Biochemist: A tryptophan sits on a loop in this site on the target, an alphaproteobacterial phosphohistidine phosphatase. The binder is a nanobody, and both chains are numbered sequentially.

The target: MPELLILRHAKSDWGDDSLSDFDRPLNKRGRRDAPRMGKVIAQIGAPDLILASPARRVVETLEGVAENCEIPPPRYLRQLYGAATADLVTILREIAPGTPRAMIAGHNPGLHWLAMSLTRDDPSATVLAAKYPTAALAHISFEGDWDRLGESRGRLLQFTRPRDL

The starting nanobody: QWQLVESGGGLVQAGGSLRLSCTASGFTSRRYVMGWYRQTAGNEREWVAWIARRGGTEYADSVKGRFTISRDNAKNTVYLQMNSLKPEDTAVYYCAAEGEDPDDGDDVIYWGQGTPVTVSS

Predicted complex (target, then binder):
């Protein structure tokens, strides 16, 4: 069964109000939390493919993850910046058949709603309804292959937040 | 209590224009990245535009060159000027504010109630 990791960027820095939203970086908490989530990802097993928003806070999150997990070079896709859940599903369905594990890194609300949508029939996934905080990671398995993502029912294997560590 | 209240939606013919307004109450909008999302029937919300606290703007590819976001911090208000409207722009438009949650310090998005826009062909 293929596996999807859904990673929200780590805590961003609001201290420089001259920056565009796209260029907003991580703060000290985010720079601490991203490597810790890298350890979590390493324990699960590194993804074979990473699709990511090119926003600065996502890039910095993945740089932090890379400190503690050997990951492939991320594929940065502009369309993941602020993407709707339907667009995320379309992109994920294009992943090469047989890819065992992929990660998508980006932003709420799209990532939060994606995680809820994929696990809508999993009773253990009710934890997702409340919040999807910065640096949270959802680990989901689903039946079939990538071209049927969103049609096949998914299971939440693990949901890890920095406060859980 | 924090509120975002949208106005200015309605029915317009293709090629026409509308100006949406969003007024914040219970907080100072200048401390937040402000923006607009939209939701078509049967789908989830998609991002349209953001405006940074000092006025830098970013747009979804589907609206670049047609939509302009602006803010008036003295009125606690953000605007979306929508020109050259197309039937595919038909949606409920939601104002959004992103910033820090005062309780736990995390990045949070606050939402308005939405204002419907219909673009007829």
């Amino acid at each position: 069964m293929p596996e999807l990791l859904i990673l929200r960027h780590a805590k961003s820095d609001w201290g420089d109000d001259s920056l565009s939203d796209f260029d907003r970086p991580l703060n000290k908490r985010g720079r601490r939390d991203a490597p810790r989530m890298g350890k979590v990802i390493a324990q699960i097993g590194a993804p074979d493919l990473i699709l990511a928003s090119p926003a600065r806070r996502v890039v910095e999150t993945l740089e932090g993850v890379a400190e503690n997990c050997e990951i492939p070079p991320p594929r940065y896709l502009r369309q993941l910046y602020g993407a709707a859940t339907a667009d995320l599903v379309t992109i994920l369905r294009e992943i090469a058949p047989g890819t065992p594990r992929a990660m998508i890194a980006g932003h709420n609300p799209g990532l939060h709603w994606l995680a809820m949508s994929l696990t809508r029939d999993d009773p253990s996934a009710t934890v997702l309804a409340a919040k999807y905080p910065t640096a949270a990671l959802a680990h989901i398995s689903f039946e079939g292959d990538w071209d049927r993502l969103g049609e096949s029912r998914g299971r939440l294997l693990q949901f890890t937040r920095p406060r859980d560590l | 209590q924090w509120q975002l209240v949208e106005s200015g939606g309605g029915l317009v013919q293709a090629g026409g224009s509308l100006r949406l307004s969003c007024t914040a109450s219970g907080f100072t909008s200048r401390r937040y990245v402000m923006g607009w999302y939209r939701q078509t029937a049967g789908n989830e919300r998609e991002w349209v535009a953001w405006i940074a606290r000092r006025g830098g703007t970013e747009y979804a590819d589907s609206v670049k060159g047609r939509f302009t976001i602006s803010r008036d911090n003295a009125k606690n208000t953000v605007y979306l000027q929508m020109n050259s409207l197309k039937p595919e722009d038909t949606a409920v438009y939601y104002c959004a504010a992103e910033g820090e949650d005062p309780d736990d310090g995390d990045d949070v998005i606050y939402w308005g109630q939405g204002t419907p826009v219909t673009v007829s062909s």

Structural biologist: Every structure and binding change here is computed, with no measurement to confirm it.

Biochemist: Does the binder substitution p.Asp106Ile weaken or strengthen association?

Structural biologist: It weakens predicted association greatly. In CDR3, Asp106 forms a salt bridge with target Arg29 and hydrogen-bonds to Thr134. Isoleucine's side chain can do neither, and the variant has no reliable pose.

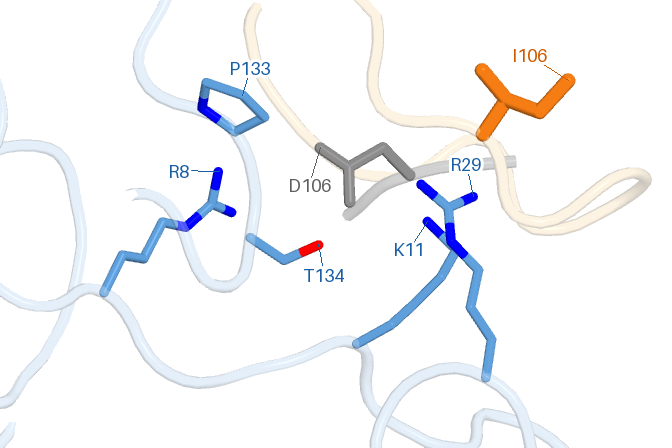
The p.Asp106Ile site, with the old side chain gray, the new orange, and target residues including Arg29 and Thr134 blue. These views use one predicted model apiece and draw its polar contacts as dashes; only those that persist from model to model count as bonds in the text.

Biochemist: Can you tell me whether p.Val33Gln improves or worsens binding?

Structural biologist: It improves predicted binding and becomes the running best. Glutamine keeps this CDR1 position against target Trp14 and Asp21, and adds a hydrogen bond to Asp21 that valine cannot make.

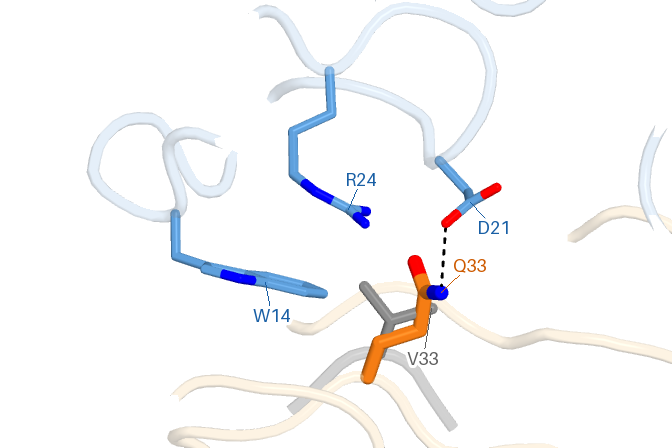
Substitution p.Val33Gln beside target Trp14, Asp21 and Arg24.

Biochemist: Suppose someone swaps in p.Glu100Pro. Is that an upgrade?

Structural biologist: Yes, a predicted upgrade, and it carries forward. This CDR3 position loses its salt bridge to target Lys11 but still rests on Trp14. Proline may compensate by stiffening the loop.

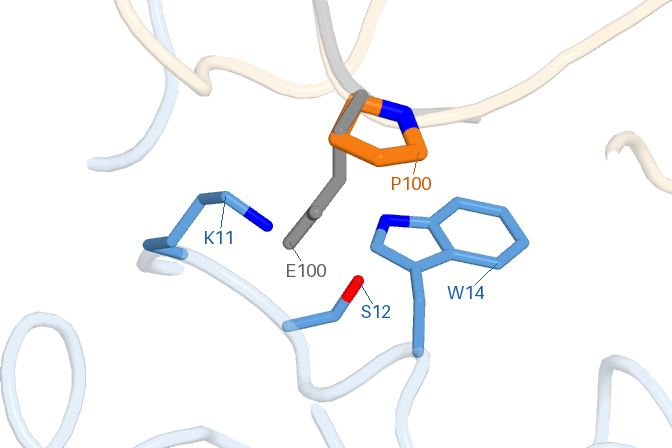
Substitution p.Glu100Pro beside target Lys11, Ser12 and Trp14.

Biochemist: Does p.Trp50Tyr weaken or strengthen association?

Structural biologist: It weakens it in the model. Either ring touches target Asp21 from CDR2, but other contacts go, including binder Glu58 against target Phe22. The larger ring may support its neighbours better.

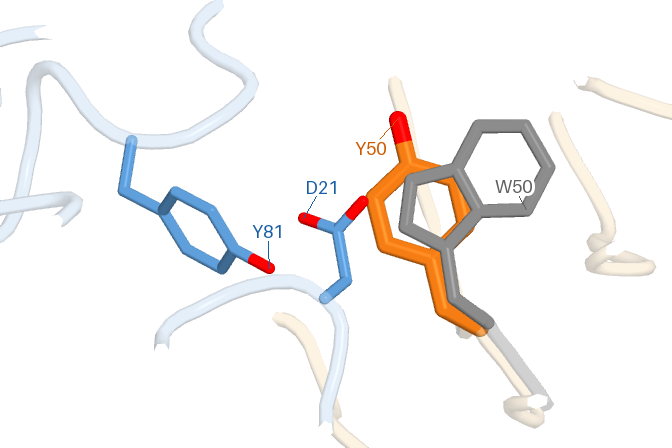
Substitution p.Trp50Tyr with target Asp21 and Tyr81.

Biochemist: Does p.Asp103Glu improve or worsen binding?

Structural biologist: It worsens computed binding. Neither residue makes a lasting target contact from this CDR3 position, so the contacts don't explain why.

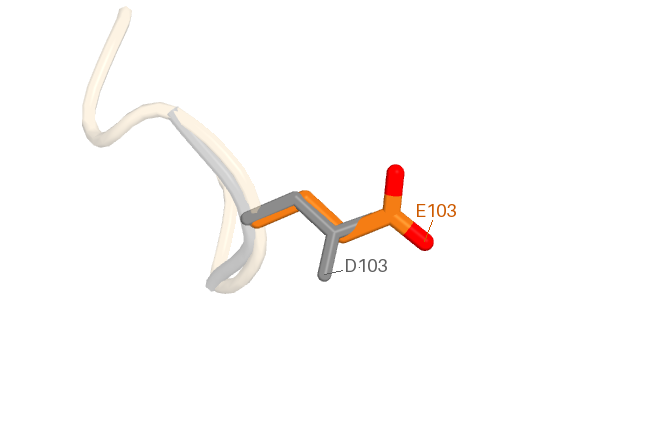
Substitution p.Asp103Glu, with no target residue near enough to draw.

Biochemist: Would p.Asp107Trp be an upgrade?

Structural biologist: No, a large predicted downgrade. Asp107 in CDR3 pairs with target Lys11 and hydrogen-bonds to Ser12 and Trp14. A bulky, uncharged ring probably cannot fit that polar niche, and the variant cannot be placed with confidence.

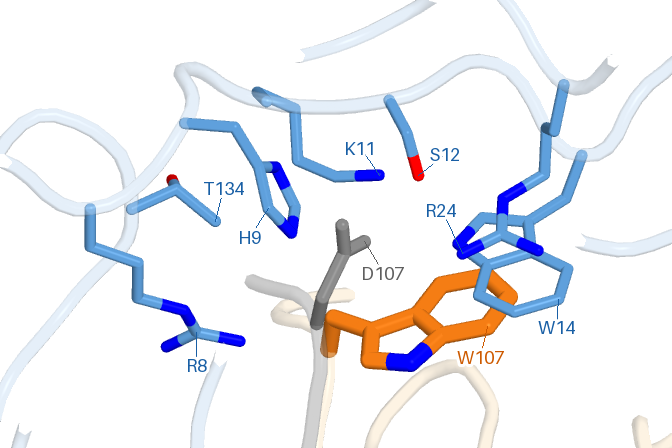
Substitution p.Asp107Trp laid onto the earlier pose, near target Lys11, Ser12 and Trp14.

Biochemist: Is association weaker or stronger with p.Gly105Leu?

Structural biologist: Weaker, by prediction. Glycine's backbone hydrogen bond from CDR3 to target Lys11 disappears, and leucine only grazes Lys11, Arg29 and Thr134. Binder Asp104 also switches its salt bridge from target Lys131 to Lys11.

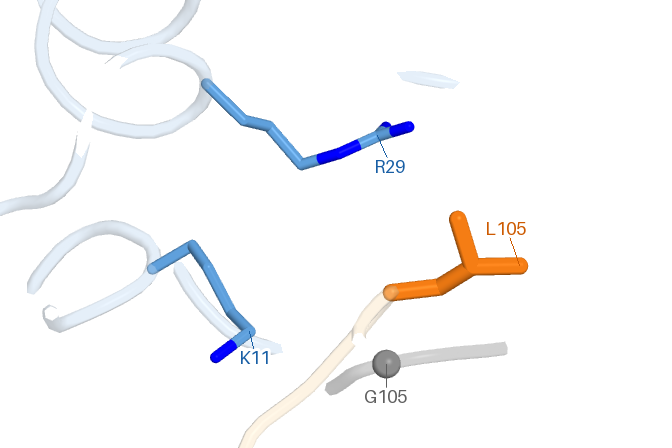
Substitution p.Gly105Leu beside target Lys11 and Arg29.

Biochemist: Can you tell me whether p.Trp50Ala improves or worsens binding?

Structural biologist: It worsens predicted binding sharply. Alanine removes the ring lying against target Asp21, and no trustworthy pose emerges. Together with tyrosine's milder loss, that suggests bulk matters here.

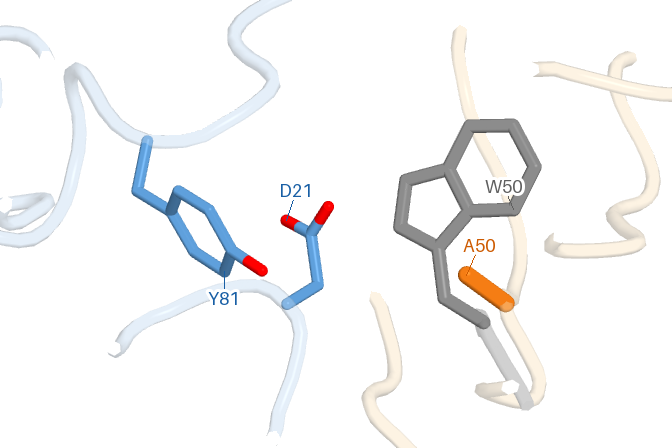
Substitution p.Trp50Ala with target Asp21 and Tyr81.

Biochemist: Suppose p.Asp107Glu goes in. An upgrade?

Structural biologist: No, a large computed downgrade. Glutamate keeps the hydrogen bonds to target Ser12 and Trp14, but pairs with Arg24 instead of Lys11. Its extra length apparently misplaces the charge.

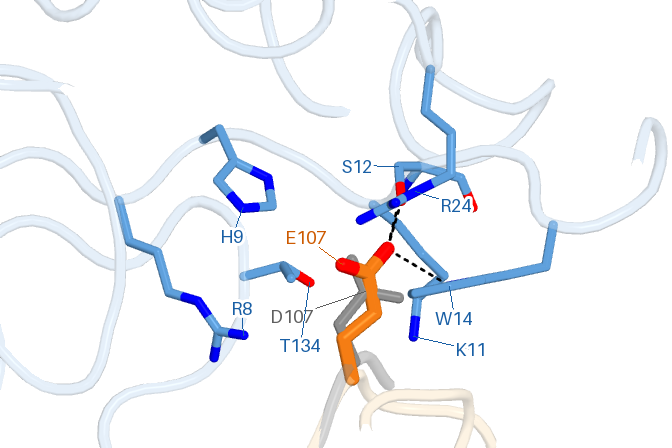
Substitution p.Asp107Glu among target Lys11, Ser12, Trp14 and Arg24.

Biochemist: On the present running best, does p.Asp106Ile weaken or strengthen association?

Structural biologist: Again it greatly weakens predicted association. Isoleucine lies against target Lys131 and Pro133, but forfeits aspartate's hydrogen bonds to Thr134 and its salt bridge, here with Arg8. Nonpolar contact seems a poor replacement.

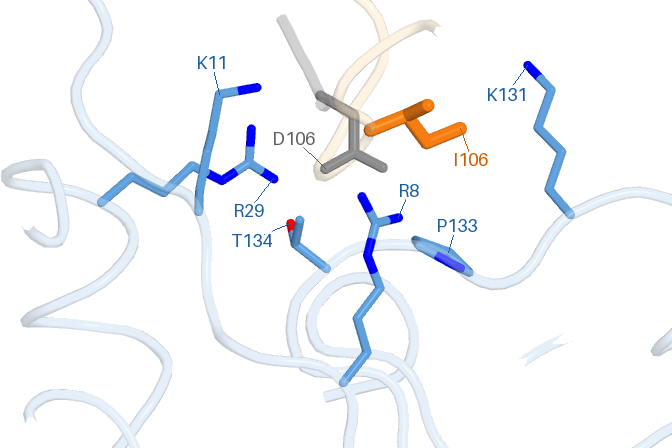
Substitution p.Asp106Ile among target Arg8, Lys131, Pro133 and Thr134.

Biochemist: Does p.Gln33Asn improve or worsen binding?

Structural biologist: It worsens it greatly in the prediction, leaving no dependable pose. Asparagine keeps the amide but is one carbon shorter, perhaps too short to reproduce the hydrogen bond to target Asp21.

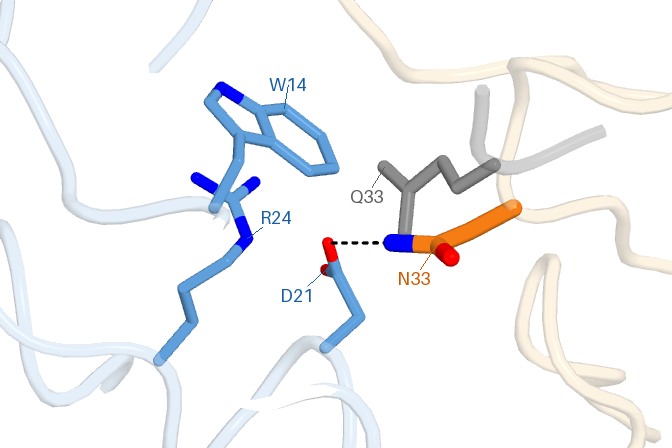
Substitution p.Gln33Asn beside target Trp14, Asp21 and Arg24.

Biochemist: Would p.Gln33Leu be an upgrade?

Structural biologist: No, a steep modelled downgrade. Leucine still touches target Trp14 and Asp21 but loses the hydrogen bond. Binder Trp47 and Trp50 lose their packing too.

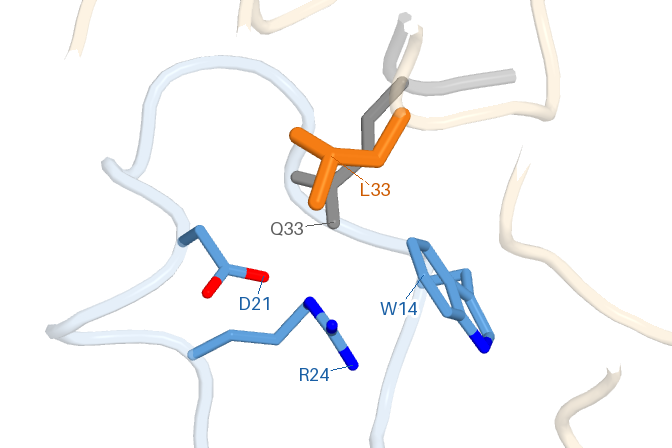
Substitution p.Gln33Leu beside target Trp14, Asp21 and Arg24.

Biochemist: Does p.Gln33Met weaken or strengthen association?

Structural biologist: It weakens predicted association severely. Methionine has roughly glutamine's reach and meets the same target residues, without hydrogen-bonding to Asp21. Length alone appears insufficient.

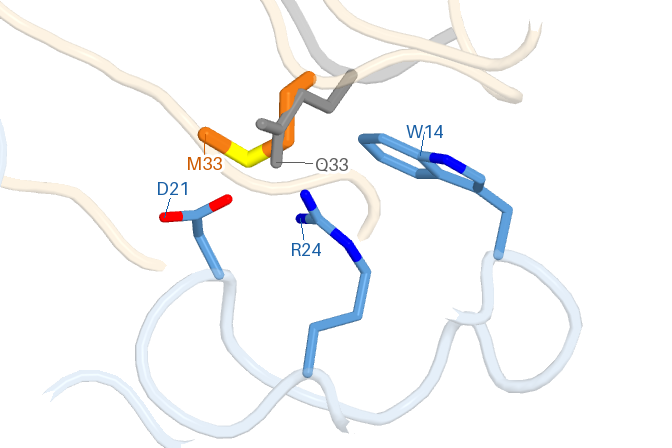
Substitution p.Gln33Met beside target Trp14, Asp21 and Arg24.

Biochemist: Is binding better or worse with p.Arg54His?

Structural biologist: Far worse, as computed. Histidine preserves this CDR2 position's backbone hydrogen bond to target Asp17, but loses the salt bridge there and the hydrogen bond to Ser18. That acidic loop probably prefers a long, positive side chain to a mostly neutral ring.

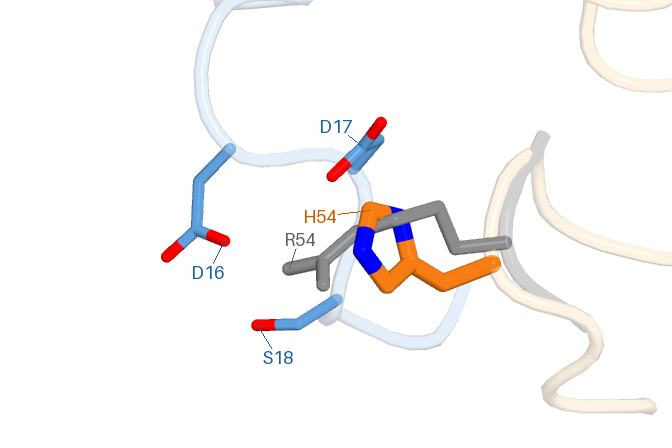
Substitution p.Arg54His with target Asp16, Asp17 and Ser18.

Biochemist: Suppose someone swaps in p.Gly105Glu. Is that an upgrade?

Structural biologist: No, a predicted downgrade. The backbone hydrogen bond moves from target Lys11 to Arg29, and the new carboxylate forms a salt bridge with neither.

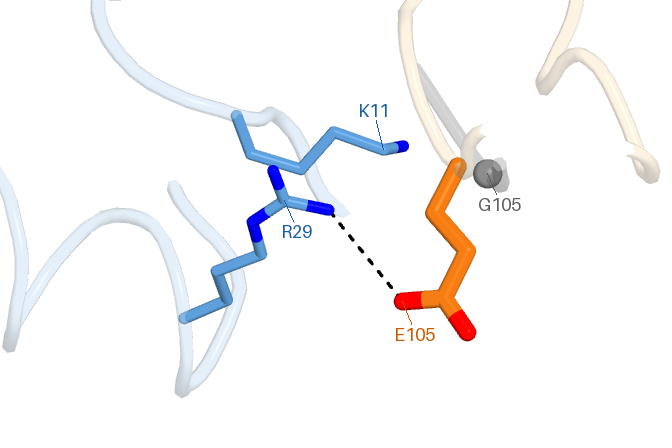
Substitution p.Gly105Glu beside target Lys11 and Arg29.

Biochemist: Does p.Gly105Asn weaken or strengthen association?

Structural biologist: It weakens it in the model, although the backbone hydrogen bond to target Lys11 survives. Since leucine and glutamate also lose ground, the loop may depend on glycine's backbone freedom.

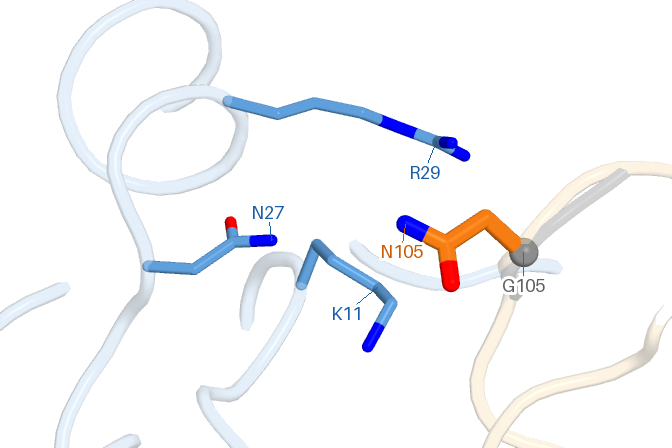
Substitution p.Gly105Asn beside target Lys11, Asn27 and Arg29.

Biochemist: Can you tell me whether p.Gln33Arg improves or worsens binding?

Structural biologist: It worsens predicted binding greatly. Arginine gains a salt bridge to target Asp21, but leaves Trp14 and approaches the target's positive Arg57. Binder Trp47 and Trp50 also lose their packing, so repulsion and crowding may outweigh the gain.

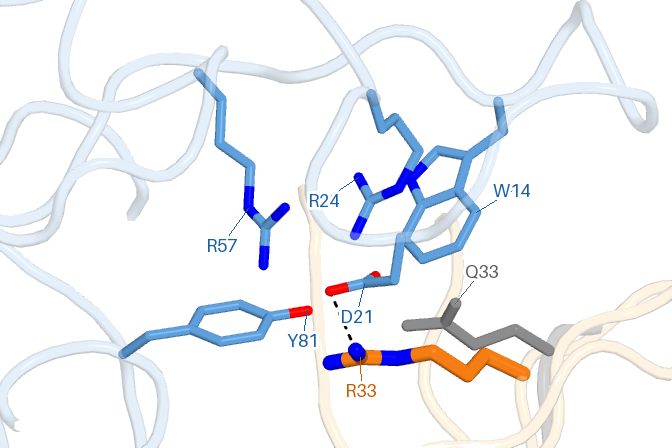
Substitution p.Gln33Arg among target Trp14, Asp21 and Arg57.

Biochemist: Would p.Met34Tyr be an upgrade?

Structural biologist: Yes, a predicted upgrade, and the new running best. Neither residue holds a steady target contact from this CDR1 position, so contacts offer no explanation. An effect on the nanobody's own packing is possible.

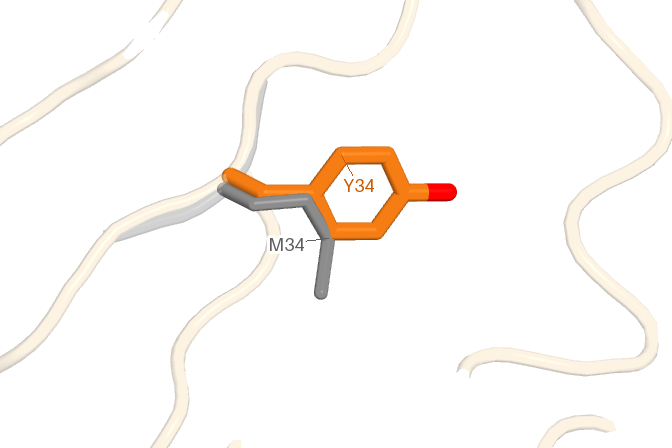
Substitution p.Met34Tyr, with no target residue near enough to draw.

Biochemist: Which variant ranks highest overall?

Structural biologist: The one combining p.Val33Gln, p.Glu100Pro and p.Met34Tyr, which is predicted to bind far better than the start.

Its sequence: QWQLVESGGGLVQAGGSLRLSCTASGFTSRRYQYGWYRQTAGNEREWVAWIARRGGTEYADSVKGRFTISRDNAKNTVYLQMNSLKPEDTAVYYCAAEGPDPDDGDDVIYWGQGTPVTVSS

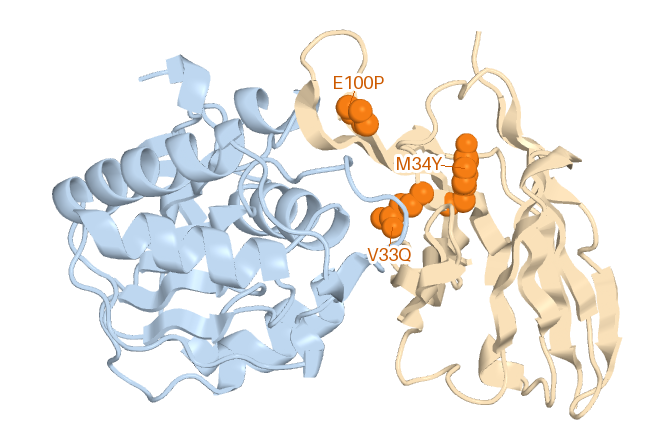
The final complex, with the target pale blue, the binder pale orange and the side chains that differ from the start as orange spheres.

Biochemist: What does this target want from a binder?

Structural biologist: The predictions favor short acidic side chains at binder positions 106 and 107, facing target Arg8, Lys11 and Arg29, and arginine at binder position 54 against the acidic loop around target Asp17. At binder position 33 they favor glutamine, which both touches target Trp14 and hydrogen-bonds to Asp21, with tryptophan's full bulk nearby at 50. Binder Pro100, Gly105, Asp103 and Tyr34 are also preferred, perhaps for the shape they give the nanobody. Its framework aromatics add packing, Trp47 on target Tyr81, and Tyr37 and Trp111 on target Pro109, though no variant tests them.

The predictions argue against hydrophobic replacements for the polar anchors, and against adding a side chain at binder position 105. Even conservative changes of length, such as p.Asp107Glu or p.Gln33Asn, carry a heavy predicted cost.